# Side-chain swaps in a minibinder for RimO

The target is the MTTase N-terminal domain of ribosomal protein uS12 methylthiotransferase RimO, from Leptospira biflexa serovar Patoc.

Target sequence: KSFFITTLGCPKNTVDSMAMHQSLLKEGLLPAAGPEASDFHLVNTCTFIQDATKETIQTILDSIDIKKQNKQKLVVVGCFAERAGKEISDDLPEVDLHFGTGKYDKAGEILRKNFP

Starting binder sequence: NRRVEEYVEYFEEYDEEYIEFYVVYSGESFEDFLEELVDAYEERGYDGDPLDVFDVVKSEGLSKREVFDYMYEFMESGESPLDFIIKFLRRRQ

All structures and effects on binding here are computed predictions, not measurements.

## 1. Ile86Leu

If we swap in Ile86Leu, does the binder hold the target any differently?

Result: Yes, it is predicted to hold less well. Ile86, in the binder's sixth helix, rests against target Ile57, Asp91 and Leu92. Leucine is similarly large and greasy, yet gives no reliable bound pose, suggesting that side-chain shape matters here.

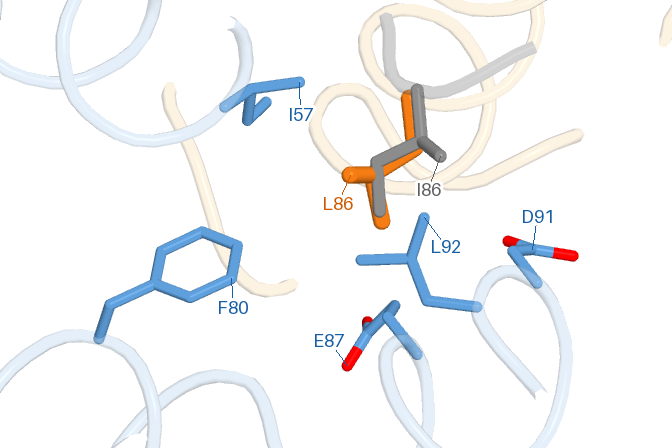
Ile86Leu, with the old side chain gray, the new one orange, and target Ile57, Asp91 and Leu92 among the blue residues. Dashes in these pictures mark polar contacts in a single prediction; the text follows the consensus of the predictions, so the two can differ.

## 2. Arg90Leu

How does Arg90Leu rank against the current lead, still the starting design?

Result: Below it in predicted binding. One helical turn from Ile86, binder Arg90 lies against target Leu61, hydrogen-bonds to the Asp91 backbone and forms a salt bridge with Glu94. Leucine cannot make those polar links, a possible cause, though its pose is uncertain.

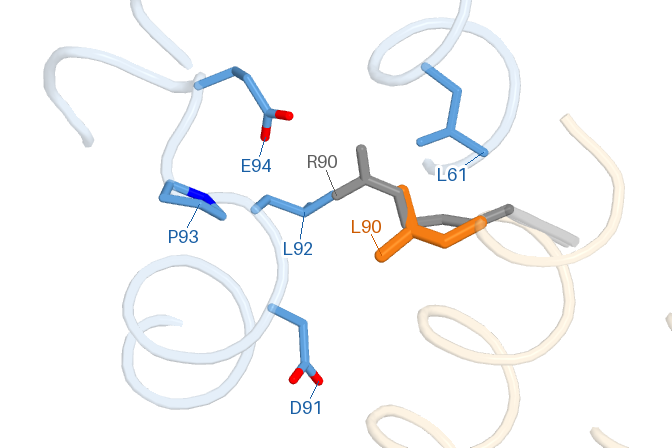
Arg90Leu beside target Leu61, Asp91 and Glu94.

## 3. Ile86Gly

If the budget covers only variants that improve binding, does Ile86Gly qualify?

Result: It doesn't; predicted binding falls. Glycine removes the side chain that meets target Ile57 and Leu92, and it also tends to loosen helices. Either could contribute, but no dependable pose emerges.

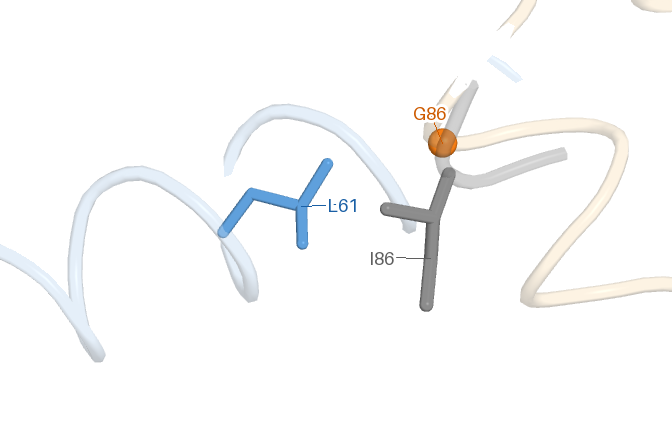
Ile86Gly near target Leu61, with the old binder laid onto the new pose.

## 4. Ser59Asp, Leu82Ser and Gln93Phe

Do these swaps improve binding, or are they a liability?

Result: Neither; they are predicted to be neutral, and the lead stays. In the lead, binder Ser59, in the fourth helix, hydrogen-bonds to target Lys54, and binder Leu82, in the sixth, touches target Glu87. The binder's terminal Gln93 meets target Leu61 and hydrogen-bonds to Asp65. The replacements cannot be placed reliably, so their tolerance is unexplained.

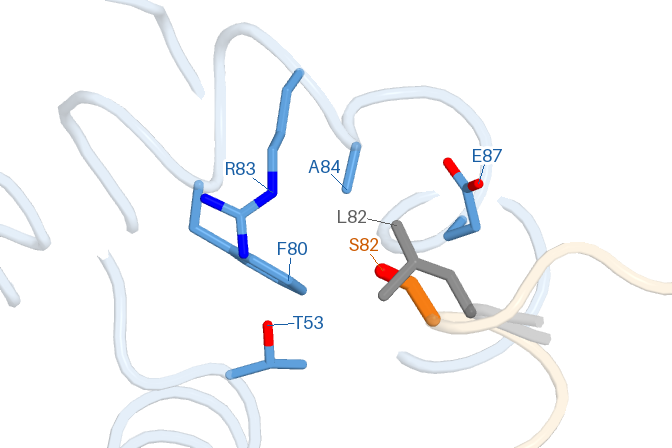
Leu82Ser near target Phe80, Arg83 and Glu87.

## 5. Ile85Trp

Is the Ile85Trp variant a stronger binder?

Result: No, it is modelled as weaker. Binder Ile85 only grazes target Ile57 from the sixth helix. Tryptophan offers more surface but may be too bulky, a tentative reading without a trustworthy pose.

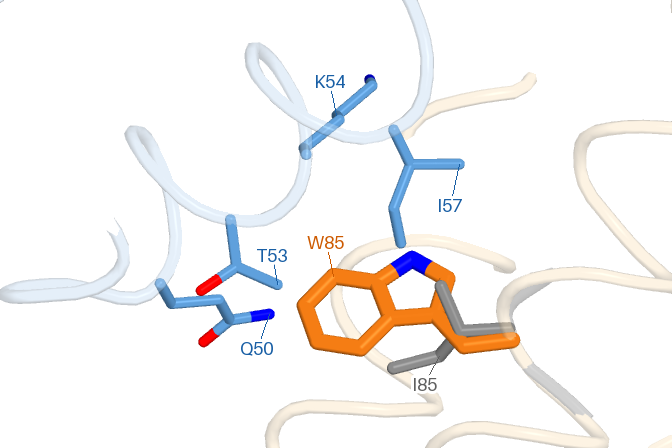
Ile85Trp beside target Thr53, Lys54 and Ile57.

## 6. Ile86Tyr

What happens to binding when the binder carries Ile86Tyr?

Result: It is expected to deteriorate. Isoleucine's fit against target Ile57 and Leu92 gives way to an uncertain pose. With smaller, larger and differently branched replacements all faring worse, this patch seems to prefer isoleucine's shape.

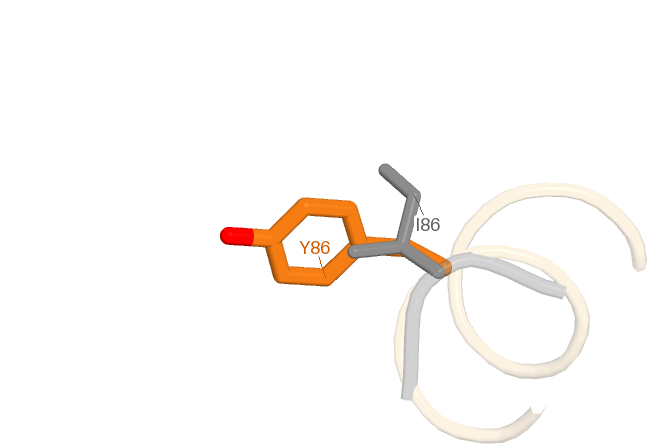
Ile86Tyr, with the old binder laid onto the new pose and no target residue close enough to draw.

## 7. Gln93Arg

Does swapping in Gln93Arg change the binder's hold?

Result: Yes, it is predicted to hold better, and becomes the current lead. Glutamine touches target Leu61 and hydrogen-bonds to Asp65. Arginine keeps the Leu61 contact and forms salt bridges with target Asp62 and Asp65. Its reach and positive charge appear to suit this acidic stretch of helix.

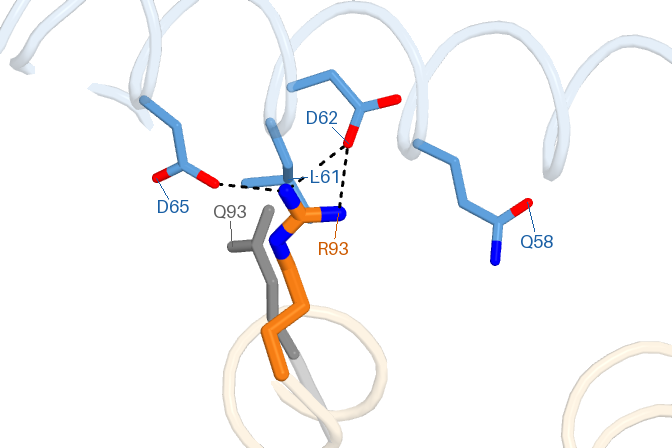
Gln93Arg beside target Leu61, Asp62 and Asp65.

## 8. Arg3Tyr, Glu60Ala and Leu82Lys

Where does this combination rank against the current lead?

Result: Below it in computed binding. In the lead, binder Arg3, in the first helix, brushes target Gln50; Glu60, in the fourth, pairs with target Lys54; and Leu82 meets target Phe80 and Glu87. Alanine cannot keep the salt bridge to Lys54, but the pose is unresolved and no swap can be blamed alone.

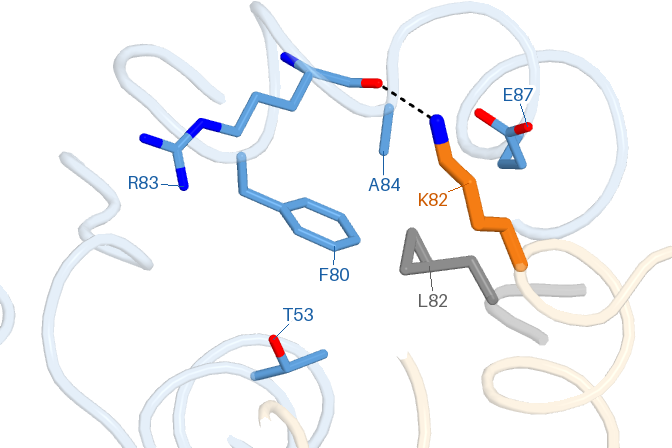
Leu82Lys near target Phe80, Arg83 and Glu87.

## 9. Glu60Trp, Asp83His and Arg90Val

Would this trio earn a place on a budget reserved for better binders?

Result: It wouldn't; predicted binding drops. Histidine removes binder Asp83's negative charge beside target Glu87, Asp90 and Asp91, and hydrogen-bonds to Asp91. Binder Trp60 and Val90 still touch target Lys54 and Leu61 respectively, but the salt bridges to Lys54 and Glu94 vanish. Binder Arg93 also loses packing against target Asp62. These losses may outweigh any relief from repulsion.

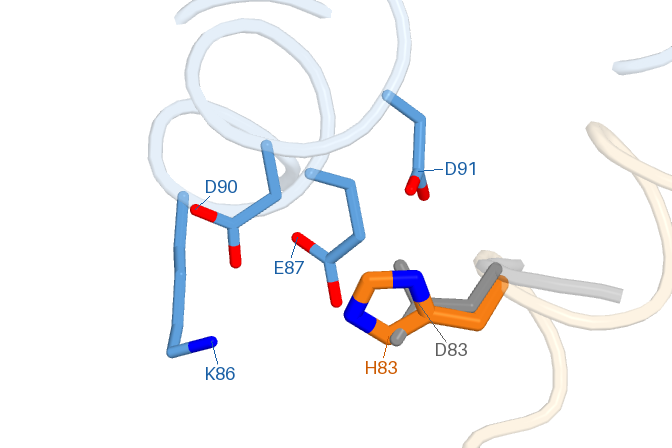
Asp83His beside target Glu87, Asp90 and Asp91.

## 10. Arg3Met, Asp83Ile and Arg93Leu

Is this set of swaps a help or a liability?

Result: A large liability for predicted binding. Binder Arg3 has little contact to lose, and replacing Asp83 removes an unfavorable charge. Leu93, however, cannot form arginine's salt bridges with target Asp62 and Asp65. That is a plausible cost, though the swaps come together and yield no convincing pose.

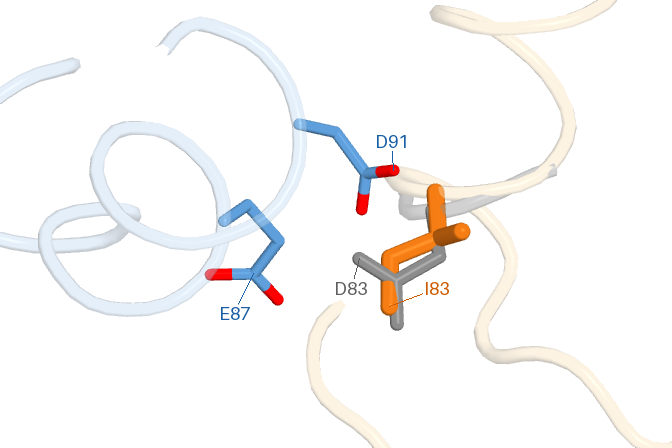
Asp83Ile beside target Glu87 and Asp91.

## 11. Asp83Ser

Does Asp83Ser make a stronger binder?

Result: Yes, far stronger in the prediction, and it becomes the current lead. Aspartate on the binder's sixth helix faces the like charges of target Glu87, Asp90 and Asp91. Small, neutral serine instead hydrogen-bonds to Asp91. Binder Lys87 gains a salt bridge to that same residue, and binder Ile85 settles against target Ile57. Removing the repulsion probably lets the helix seat better.

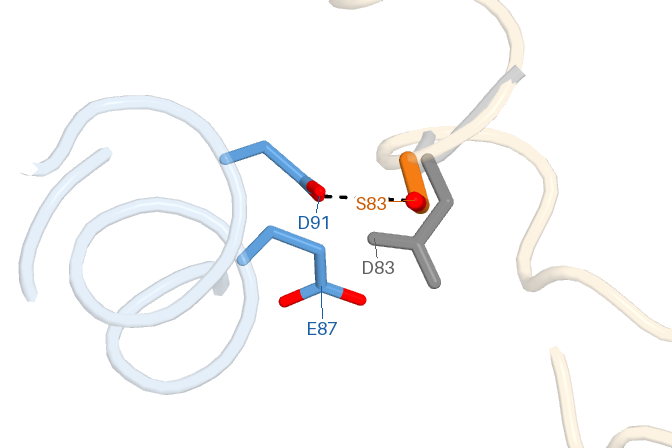
Asp83Ser beside target Glu87 and Asp91.

## 12. Glu60Gln

How does binding respond to Glu60Gln?

Result: It is predicted to weaken. Glutamine has about glutamate's size without its charge, and the salt bridge to target Lys54 fades to glancing contact with Lys54 and Gln58. Binder Leu89 also leaves Lys54. New contacts from binder Asp55 and Ser59 do not compensate, suggesting that the negative charge matters.

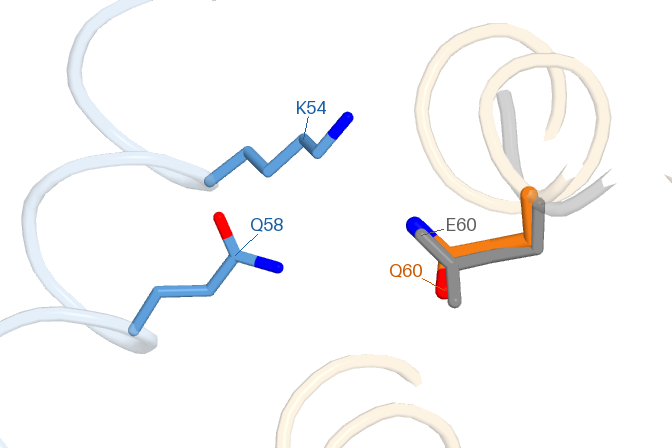
Glu60Gln beside target Lys54 and Gln58.

## 13. Ser83Lys

With Ser83Lys swapped in, does the binder hold on any differently?

Result: Probably; the prediction leans toward a weaker hold. Lysine turns serine's hydrogen bond with target Asp91 into a salt bridge, but binder Lys87 loses its own bridge there. Binder Ser80 and Ile85 also lose their links to target Glu87 and Ile57 respectively. Despite new hydrogen bonds elsewhere, the longer side chain may unsettle its neighbors.

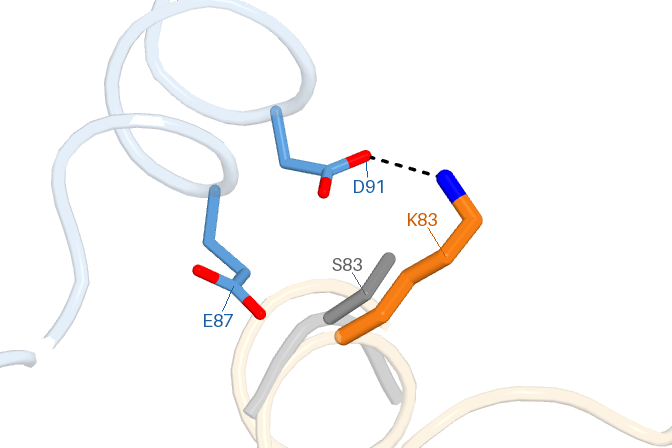
Ser83Lys beside target Glu87 and Asp91.

## 14. Ser59Glu, Leu82Asp and Arg90Ile

How should this variant be ranked against the current lead?

Result: Level in predicted binding, so the lead stays. Binder Glu59 trades a hydrogen bond for a salt bridge with target Lys54, but sits near the target's acidic Asp51. Binder Asp82 keeps leucine's contacts and pairs with target Arg83, while facing the like charge of Glu87. Binder Ile90 retains target Leu61, shedding both arginine's polar links and its unfavorable proximity to target Lys68. Gains and losses may cancel.

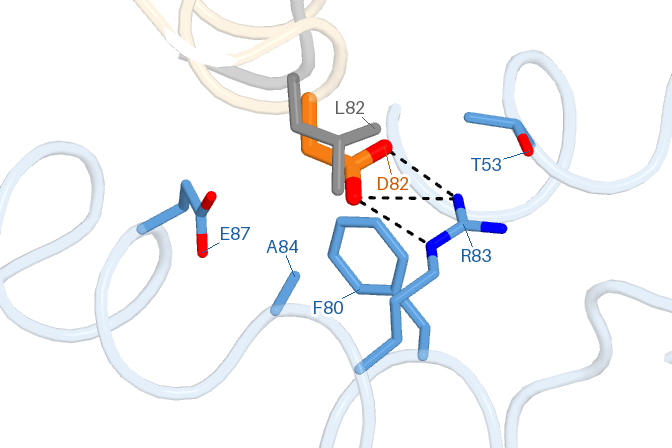
Leu82Asp near target Phe80, Arg83, Ala84 and Glu87.

## 15. Leu37Tyr

If only gains in binding are worth paying for, does Leu37Tyr qualify?

Result: It doesn't; predicted binding is flat. Neither side chain makes lasting contact with the target from the binder's third helix, and contact shifts elsewhere bring no net benefit.

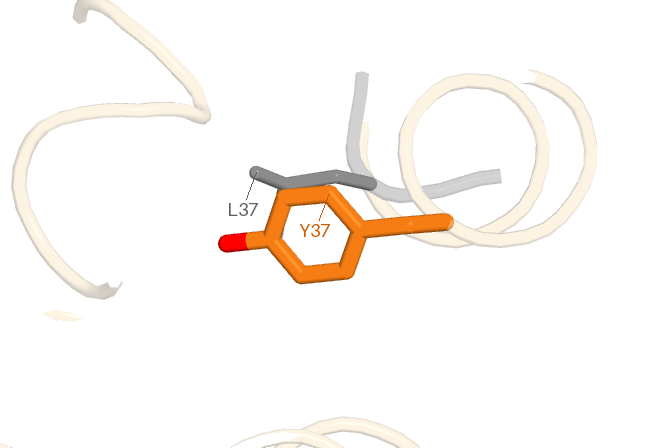
Leu37Tyr, with no target residue close enough to draw.

## 16. Leu89Ile

Does Leu89Ile help binding or hurt it?

Result: Neither; it is modelled as neutral and is not kept. Both side chains reach target Lys54 and Ile57 from the sixth helix, with isoleucine exchanging Gln58 for Leu61. Branching seems to matter less here than at binder position 86.

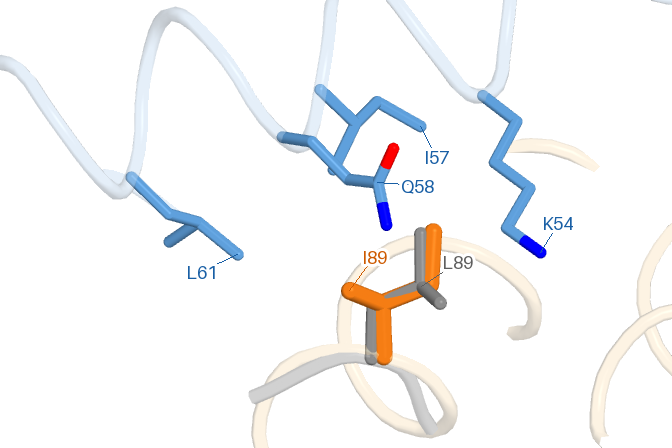
Leu89Ile beside target Lys54, Ile57, Gln58 and Leu61.

## 17. Val8Leu, Asp47Ser and Leu82Ile

What happens to binding when the binder carries these swaps together?

Result: It is predicted to improve, making this the current lead. Binder position 8, in the first helix, has no steady target contact before or after. Binder Ser47 skims target Arg83, Ala84 and Glu87 from a loop where aspartate makes no lasting contact. Binder Ile82 keeps target Phe80 and Glu87 but loses Ala84, and binder Leu89 leaves target Lys54. These contacts do not explain the gain, and no single swap can claim it.

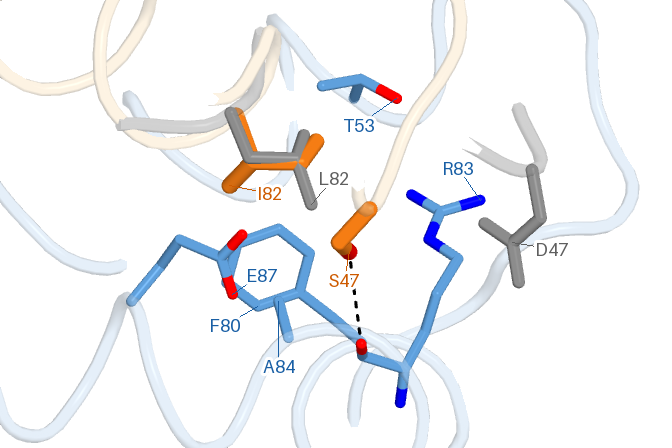
Leu82Ile and Asp47Ser near target Phe80, Arg83, Ala84 and Glu87.

## What this target wants from a binder

The best design overall carries Val8Leu, Asp47Ser, Leu82Ile, Asp83Ser and Gln93Arg. It is predicted to bind far better than the start, with a confidently modelled interface.

Final sequence: NRRVEEYLEYFEEYDEEYIEFYVVYSGESFEDFLEELVDAYEERGYSGDPLDVFDVVKSEGLSKREVFDYMYEFMESGESPISFIIKFLRRRR

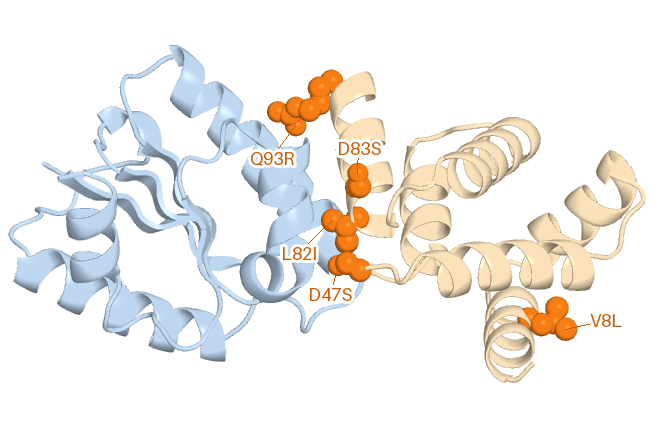
The final complex, with the target pale blue, the binder pale orange and side chains that differ from the start as orange spheres.

The predictions favor aliphatic side chains along the binder's sixth helix: Ile82 against target Phe80, and Ile85, Ile86 and Leu89 around target Ile57. Binder position 86 prefers isoleucine to every alternative tried, while 89 accepts leucine or isoleucine.

Around that patch, they favor complementary polar groups. Binder Glu60 pairs with target Lys54, binder Arg93 with target Asp62 and Asp65, and binder Lys87 and a small, neutral Ser83 with target Asp91. Binder Arg90 pairs with target Glu94, though isoleucine is tolerated there alongside other swaps.

In the binder, the predictions argue against tryptophan at 85, removing the charge at 60 or 93, and aspartate at 83. Lysine at 83 is probably also inferior to serine, so a new salt bridge should be weighed against the contacts it displaces.